Student: The target is a bacterial DUF7710 domain-containing protein: MIKVNMEEIWVFNGAMARFPSGIFFSLDNAKDWIKENRLTGVLTKYPVNKGVYDWAIENNFFCAIEDKHKTPSFIGGFTCASMEHLHFEDGVED

The starting design is an 88-residue minibinder: DPELRRLFKEFLKDEKVEKIIDHVLKQTRKSNMTPREAARKLKMLKKNMKWYVVMFFRGRGSWRMFKRVAALAQEYIAREYRKALRER

The predicted pose of the binder on its target:
């Protein structure tokens, strides 16, 4: 029986693509798909039921001191490399 | 290559990138990491810089240009990180 971790989600972003192209509960399934299609890009583990901005602050990866850090534009566009991630080139993990 | 240097400077001047790098360097100056821990952290920082470059330039540029900017960003963070370690 394959166990699905409902608190873990992996999102693939192709290196030359503006939008994500795959979302996976299973890291192994994501890796298989990337390998099969010889994809280049990044696979990133996103927090579930929590925004990346809130996740980053909770885990001390970012400190929102200034008012500009609390605007809708900043929060809605926030991202953080401290989210676990894997890089792929031609289907092969770096 | 002037275009490469321009793209790298644009990346480094991004407010989010700048704040993240500053945070990392400040934490490094306060750290009490062993040499082994410091080496592991540098490897992680280089991986993170590549991620930021990929996400910053997604939908823009070419794969060749993106790889070159990432290499510059990795070299930059490595230099600044080693400097921060010496400043402890």
């Amino acid at each position: 029986m394959i166990k699905v971790n409902m608190e873990e989600i992996w999102v693939f972003n192709g290196a030359m693509a503006r939008f994500p192209s795959g979302i996976f509960f299973s890291l192994d399934n994501a890796k298989d798909w990337i390998k099969e299609n010889r994809l280049t890009g990044v696979l990133t583990k996103y927090p579930v039921n929590k925004g990346v901005y809130d996740w980053a602050i909770e885990n001390n990866f970012f400190c929102a001191i200034e008012d500009k850090h609390k605007t809708p534009s900043f929060i809605g566009g926030f991202t953080c490399a401290s989210m676990e991630h894997l890089h792929f080139e031609d289907g092969v993990e770096d | 290559d002037p275009e490469l240097r321009r793209l790298f400077k644009e990346f480094l001047k991004d407010e989010k990138v700048e704040k993240i790098i500053d945070h990392v360097l400040k934490q490094t100056r306060k750290s009490n990491m062993t040499p082994r821990e410091a080496a592991r952290k540098l490897k992680m920082l280089k991986k993170n810089m590549k991620w930021y470059v990929v996400m910053f330039f997604r939908g823009r540029g070419s794969w060749r240009m993106f790889k070159r900017v990432a290499a510059l960003a990795q070299e930059y963070i490595a230099r600044e990180y080693r400097k921060a370690l010496r400043e402890r």

How does it sit?

Tutor: Structures and outcomes here are computed rather than measured, each effect reflecting how a predicted interface is rated. The binder's helix 3 lays Trp51 against target Val42, Thr44, Met83 and their neighbours. Binder Lys50 and Lys67 form salt bridges with target Asp94 and Glu89, respectively. Each mutant builds on the best so far, the working design.

Student: What about p.Lys16Asn with p.Lys26Arg, in helix 2?

Tutor: This mutant outperforms the start in silico and becomes the working design. Lys16 rested against target Gly77; Asn16 hydrogen-bonds to the backbone of Gly77 and Thr79 and touches Phe78. A short amide plausibly suits that backbone, though Arg26, grazing target Ile65, may contribute.

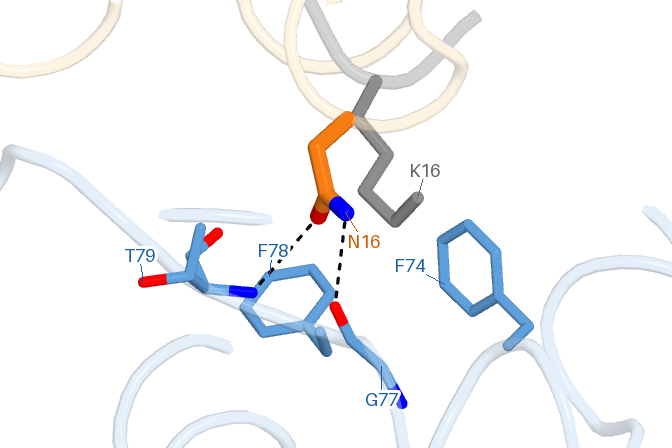
Binder p.Lys16Asn, old side chain gray and new orange, with target Gly77, Phe78 and Thr79 in blue. Throughout, dashed lines are the polar contacts of just the one model drawn; a bond that most other predictions lack is treated as absent in the text.

Student: And p.Lys19Asp with p.His23Asn, along that helix?

Tutor: It ties in silico, so neither is kept. Asp19 gains a salt bridge to target Lys68 but approaches negative Glu66, effects that may cancel. Binder position 23 shifts its hydrogen bond from the backbone of target Phe61 to that of Cys63.

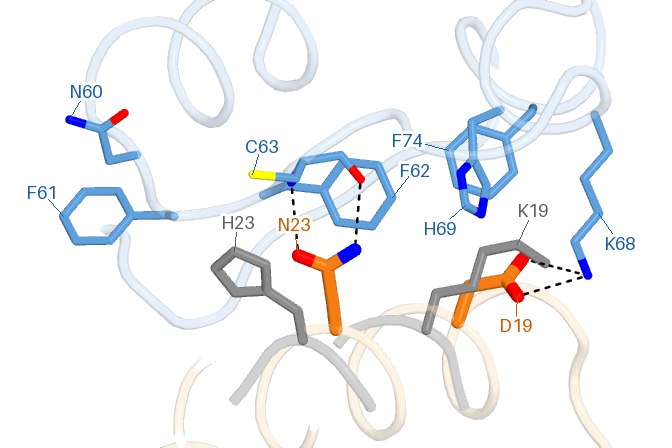
Binder p.Lys19Asp and p.His23Asn with target Phe61, Cys63 and Lys68.

Student: What of p.Glu15Gln with p.Lys19Ala?

Tutor: The pair outperforms in silico and is kept. Both positions still touch target Phe74, while binder Ile20 gains target Phe78. Removing charges may suit this aromatic patch, although binder Asn16 loses one hydrogen bond.

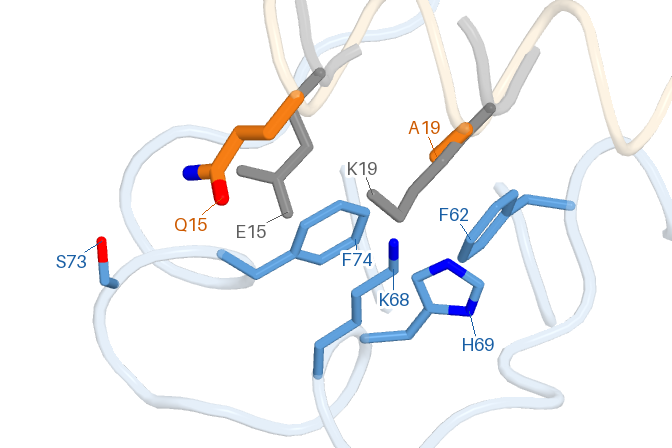
Binder p.Glu15Gln and p.Lys19Ala with target Phe62 and Phe74.

Student: Then p.Ala19Gly, with p.Lys67Thr in helix 4?

Tutor: It underperforms badly in silico, with no reliable placement. Glycine removes the methyl that met target Phe62 and Phe74, and threonine cannot form the salt bridge to target Glu89. Either loss could matter.

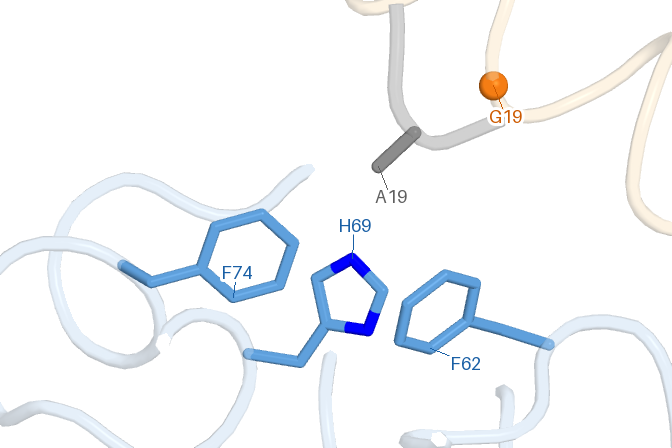
Binder p.Ala19Gly, overlaid on the earlier pose, with target Phe62, His69 and Phe74.

Student: How about p.Arg26Tyr, with p.Met55Phe in helix 3?

Tutor: In silico, that underperforms. Tyr26 gives up arginine's contact with target Ile65, while Phe55 keeps target Asn13 and touches Val42. The lost contact or the rigid ring's fit may be responsible.

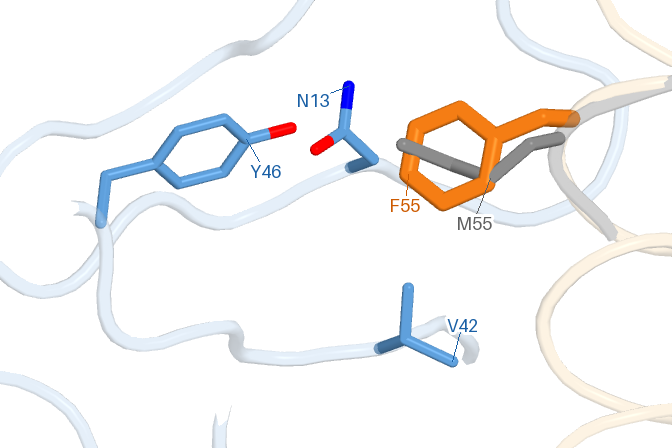
Binder p.Met55Phe with target Asn13, Val42 and Tyr46.

Student: And p.Tyr52Gln in helix 3, with p.Phe66Ile in helix 4?

Tutor: This one outperforms in silico, and both carry forward. Ile66 settles against target Ala15, where phenylalanine only brushed Met16. Gln52 loses tyrosine's snug contact with target Thr79, Cys80 and Ala81, including a hydrogen bond, so the contacts don't readily explain the gain.

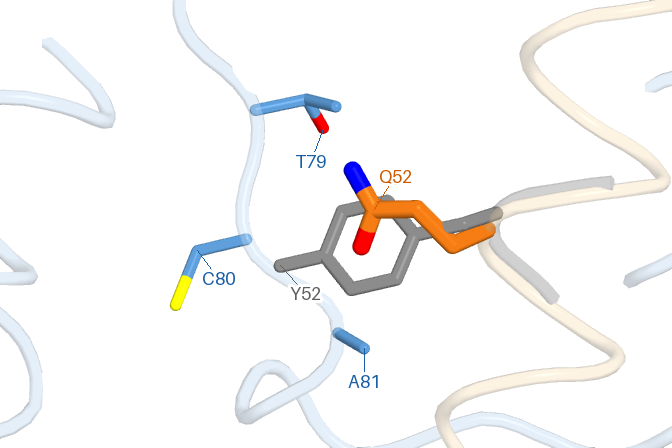
Binder p.Tyr52Gln with target Thr79, Cys80 and Ala81.

Student: What do p.Lys47Thr and p.Lys50His do in helix 3?

Tutor: They underperform heavily in silico, leaving the pose uncertain. Both lysines lay against target His87, with Lys47 bonding to the target's His85 backbone and Lys50 pairing with its Asp94. Shorter, largely neutral replacements probably cannot reproduce that.

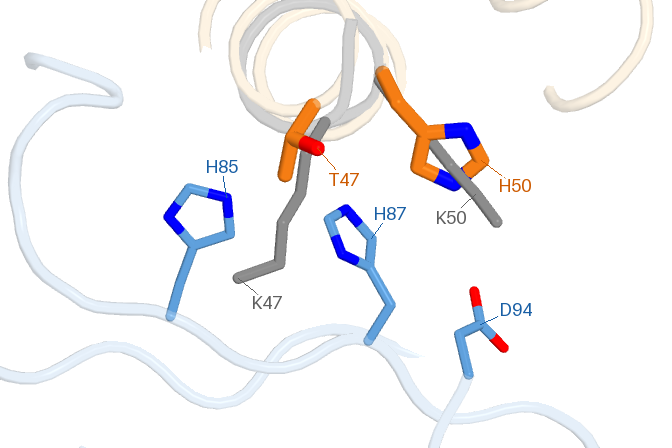
Binder p.Lys47Thr and p.Lys50His, overlaid on the earlier pose, with target His85, His87 and Asp94.

Student: And p.Asn16Glu with p.Lys50Arg?

Tutor: The mutant underperforms by a wide margin in silico. Yet Glu16 keeps the hydrogen bond to target Thr79, and Arg50 the salt bridge to target Asp94. These contacts leave the drop unexplained.

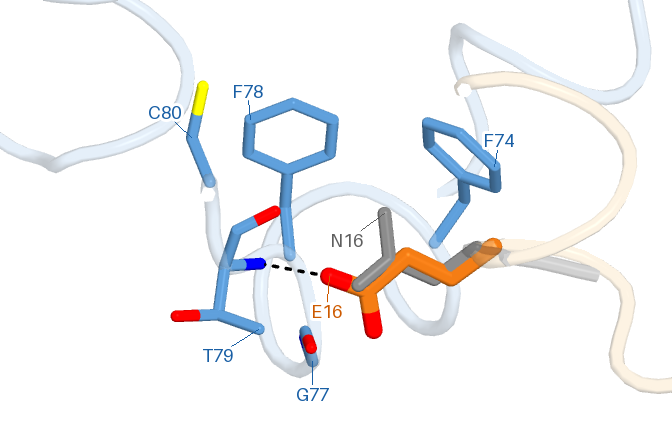
Binder p.Asn16Glu with target Phe78 and Thr79.

Student: What about p.Asn48Leu with p.Val54Gln, in helix 3?

Tutor: In silico it underperforms severely, without a dependable pose. Asn48 touched target Ala81, and Val54 met target Ala15 and Val42. Polar glutamine may suit that small nonpolar patch poorly, but leucine could share the blame.

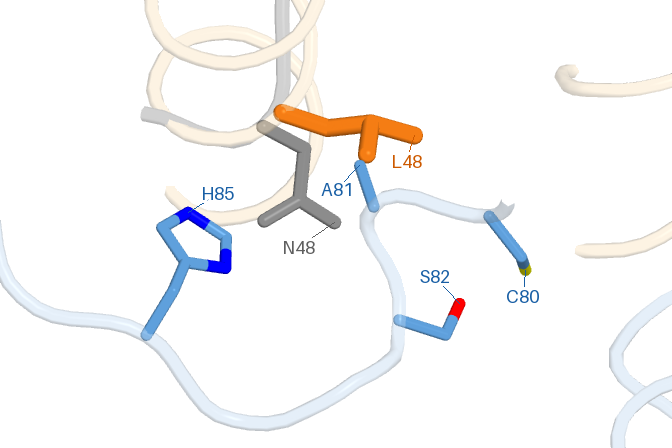
Binder p.Asn48Leu, overlaid on the earlier pose, with target Cys80, Ala81 and Ser82.

Student: And p.Asn48Trp, with p.Ser62Phe in the loop?

Tutor: They greatly underperform in silico. Trp48 adds a hydrogen bond to target Thr79, while binder Asn16 loses its own bond to that residue, suggesting the bulky ring disturbs helix 2's seating. Binder position 62 still only skims target Met16.

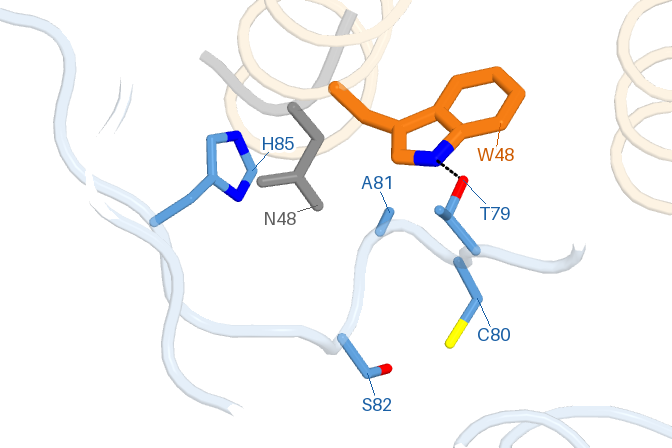
Binder p.Asn48Trp with target Thr79, Cys80 and Ala81.

Student: How do p.Ile20Leu in helix 2 and p.Arg58Val in the loop fare?

Tutor: Together they underperform sharply in silico. Leu20 adds contact with target Phe62 and Cys80, but Val58 loses arginine's hydrogen bond to the target's Arg18 backbone and its contact with Asn13 and Ala15. Those losses may outweigh the extra packing.

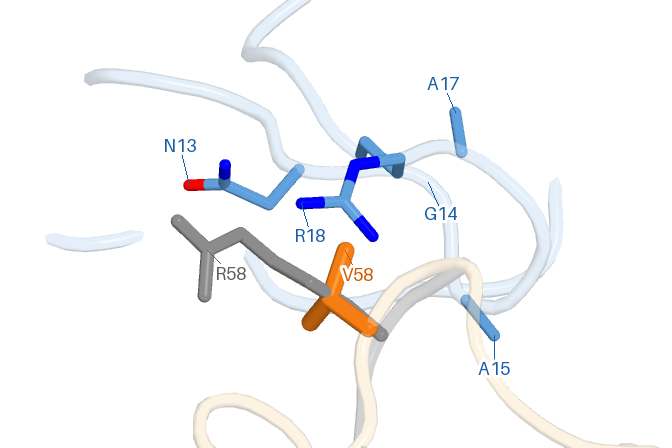
Binder p.Arg58Val with target Asn13, Ala15 and Arg18.

Student: Then p.Trp51Thr, with p.Gly59Asp in the loop?

Tutor: That strongly underperforms in silico. Thr51 hydrogen-bonds to target His85 and His87, and Asp59 pairs with target Arg18. Those polar gains apparently cannot replace tryptophan's broad cover of target Val42, Thr44 and Met83, or glycine's backbone bond to target Ala15.

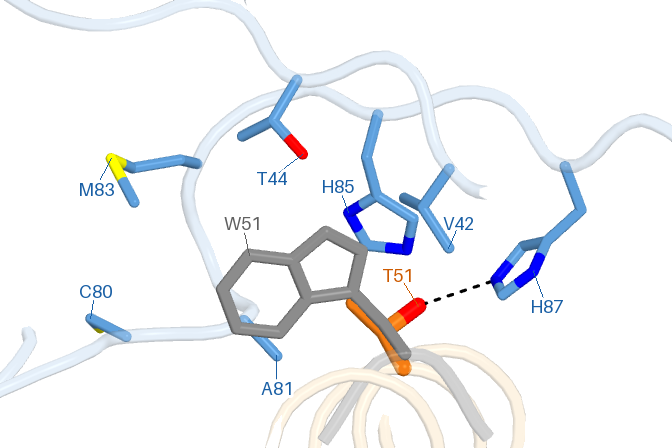
Binder p.Trp51Thr with target Val42, Thr44, His85 and His87.

Student: What about p.Gln15Phe with p.Met55Ile?

Tutor: It underperforms badly in silico and cannot be placed with confidence. Gln15 lay against target Phe74, and Met55 against target Asn13 and Val42. Branched isoleucine may fit less well than flexible methionine, though neither mutation is isolated.

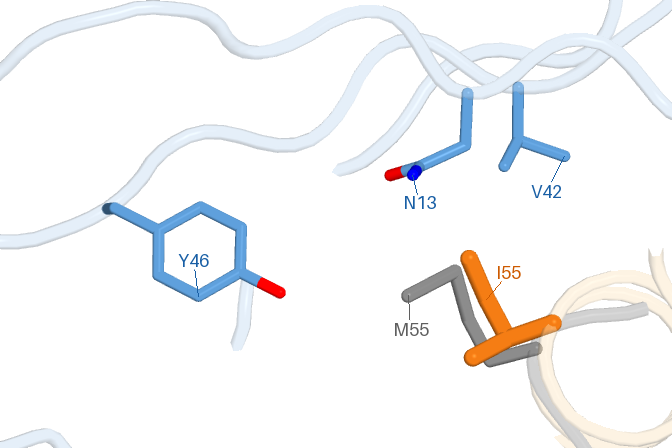
Binder p.Met55Ile, overlaid on the earlier pose, with target Asn13, Val42 and Tyr46.

Student: And p.His23Asn with p.Lys47Gly?

Tutor: In silico, the pair underperforms heavily. Asn23 keeps histidine's bond to the target's Phe61 backbone but loses the one to Cys63. Gly47 bonds through its backbone, with no side chain to rest on target His87. Since p.His23Asn appeared earlier in a tie, suspicion leans toward glycine, which also tends to loosen helices.

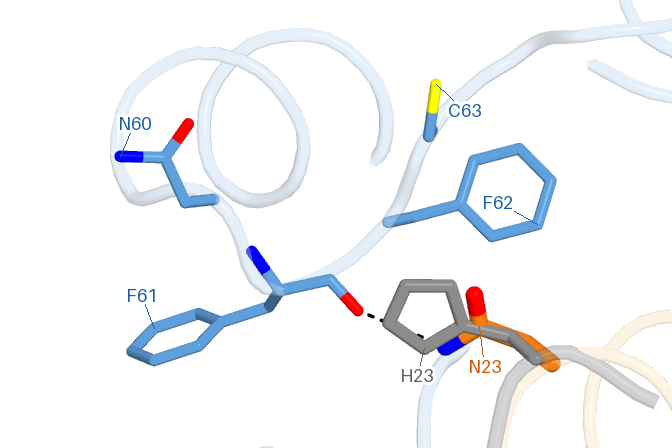
Binder p.His23Asn with target Phe61, Phe62 and Cys63.

Student: How about p.Arg58Ile with p.Lys67Arg?

Tutor: This mutant greatly underperforms in silico. Arg67 preserves the salt bridge to target Glu89. Ile58 still touches target Asn13 and Ala15, but its hydrocarbon side chain cannot bond to the Arg18 backbone, a plausible cost.

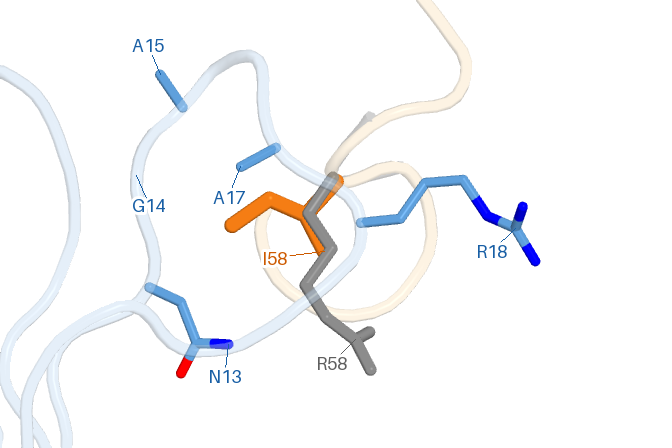
Binder p.Arg58Ile with target Asn13, Ala15 and Arg18.

Student: And p.Lys47Asn with p.Arg58Gly?

Tutor: They underperform severely in silico, and no trustworthy pose emerges. Both remove long, positive side chains from positions that bonded to the target's backbone, at His85 and Arg18, so two anchors may go together.

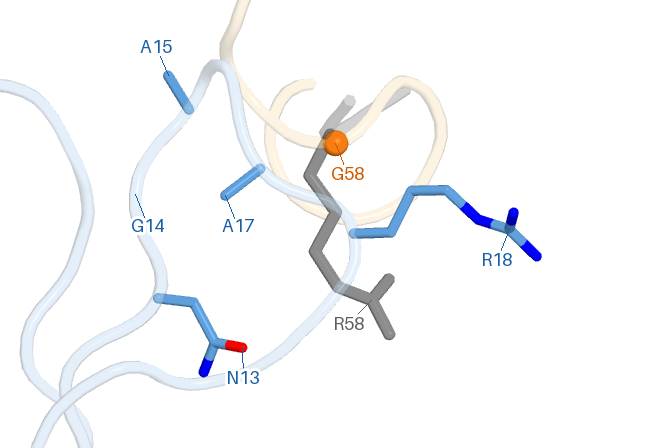
Binder p.Arg58Gly, overlaid on the earlier pose, with target Asn13, Ala15 and Arg18.

Student: What of p.Trp51Tyr with p.Arg58Met?

Tutor: By a wide margin, it underperforms in silico. Tyr51 retains the hydrogen bond to target Thr44, but its smaller ring misses Thr79, Cys80 and Met83. Met58 loses the bond to target Arg18. Similar shape may not suffice at one or both positions.

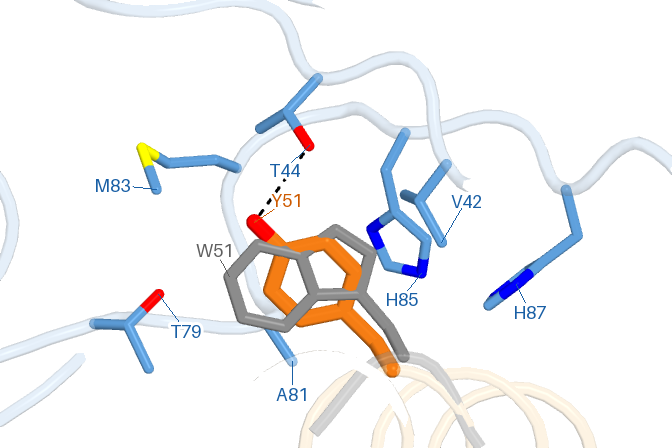
Binder p.Trp51Tyr with target Thr44, Thr79 and Met83.

Student: Then p.Lys50Arg with p.Trp51Gln?

Tutor: It underperforms sharply in silico, with its placement unresolved. Arginine keeps the charge that faced target Asp94, while glutamine lacks the ring that covered target Val42 and Met83. Ring loss is the likelier cause, though p.Lys50Arg also featured in an earlier large drop.

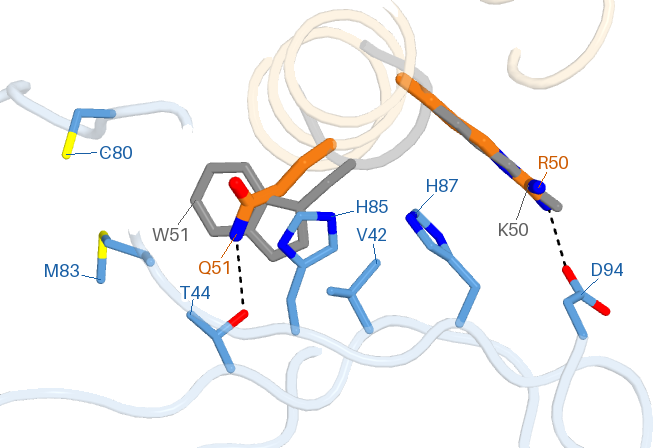
Binder p.Lys50Arg and p.Trp51Gln, overlaid on the earlier pose, with target Val42, Met83 and Asp94.

Student: And p.Gln52Tyr, with p.Gly61Ile in the loop?

Tutor: This pair outperforms in silico and is kept. Where glutamine made glancing contact, the restored tyrosine lies against target Thr79, Cys80 and Ala81 and bonds to Ala81's backbone. That may explain the gain, although Ile61, only brushing target Met16, could help shape the loop.

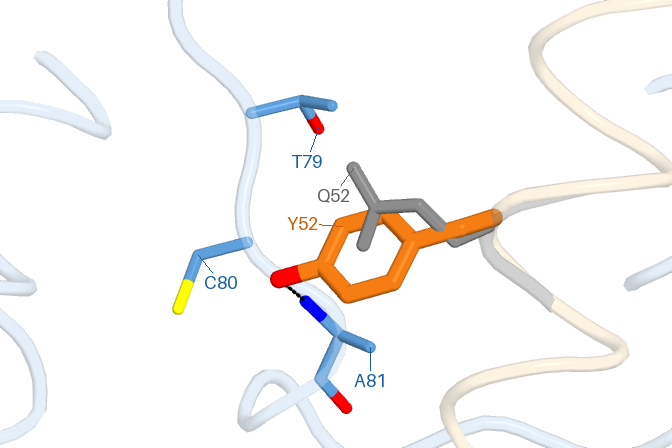
Binder p.Gln52Tyr with target Thr79, Cys80 and Ala81.

Student: Which design ranks highest overall?

Tutor: That last mutant, which far outperforms the start in silico. It carries p.Glu15Gln, p.Lys16Asn, p.Lys19Ala, p.Lys26Arg, p.Gly61Ile and p.Phe66Ile.

Its sequence is: DPELRRLFKEFLKDQNVEAIIDHVLRQTRKSNMTPREAARKLKMLKKNMKWYVVMFFRGRISWRMIKRVAALAQEYIAREYRKALRER

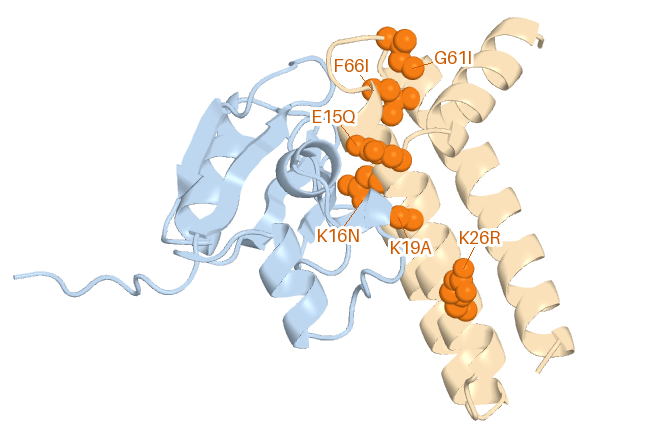
The final complex, target pale blue and binder pale orange, with side chains that differ from the start as orange spheres.

Student: So what does this target want from a binder?

Tutor: The mutations come in pairs, so individual preferences are inferred. On helix 3, the predictions favor Trp51 spanning the target's Val42, Thr44 and Met83, with Lys47 and Lys50 reaching its His85, His87 and Asp94. Binder Asn48, Val54 and Met55 fill in around them, as does Tyr52, where glutamine is also tolerated. Further along, they favor binder Arg58 bonding to the target's Arg18 backbone and binder Lys67 facing its Glu89.

On helix 2, they favor neutral Gln15, small Ala19 and nonpolar Ile20 against the target's phenylalanines, with binder Asn16 and His23 bonding to its backbone. They disfavor mutants that shrink binder Trp51, replace Arg58 or those lysines, put bulky hydrophobic residues at position 48, or introduce glycine into the contacting helices.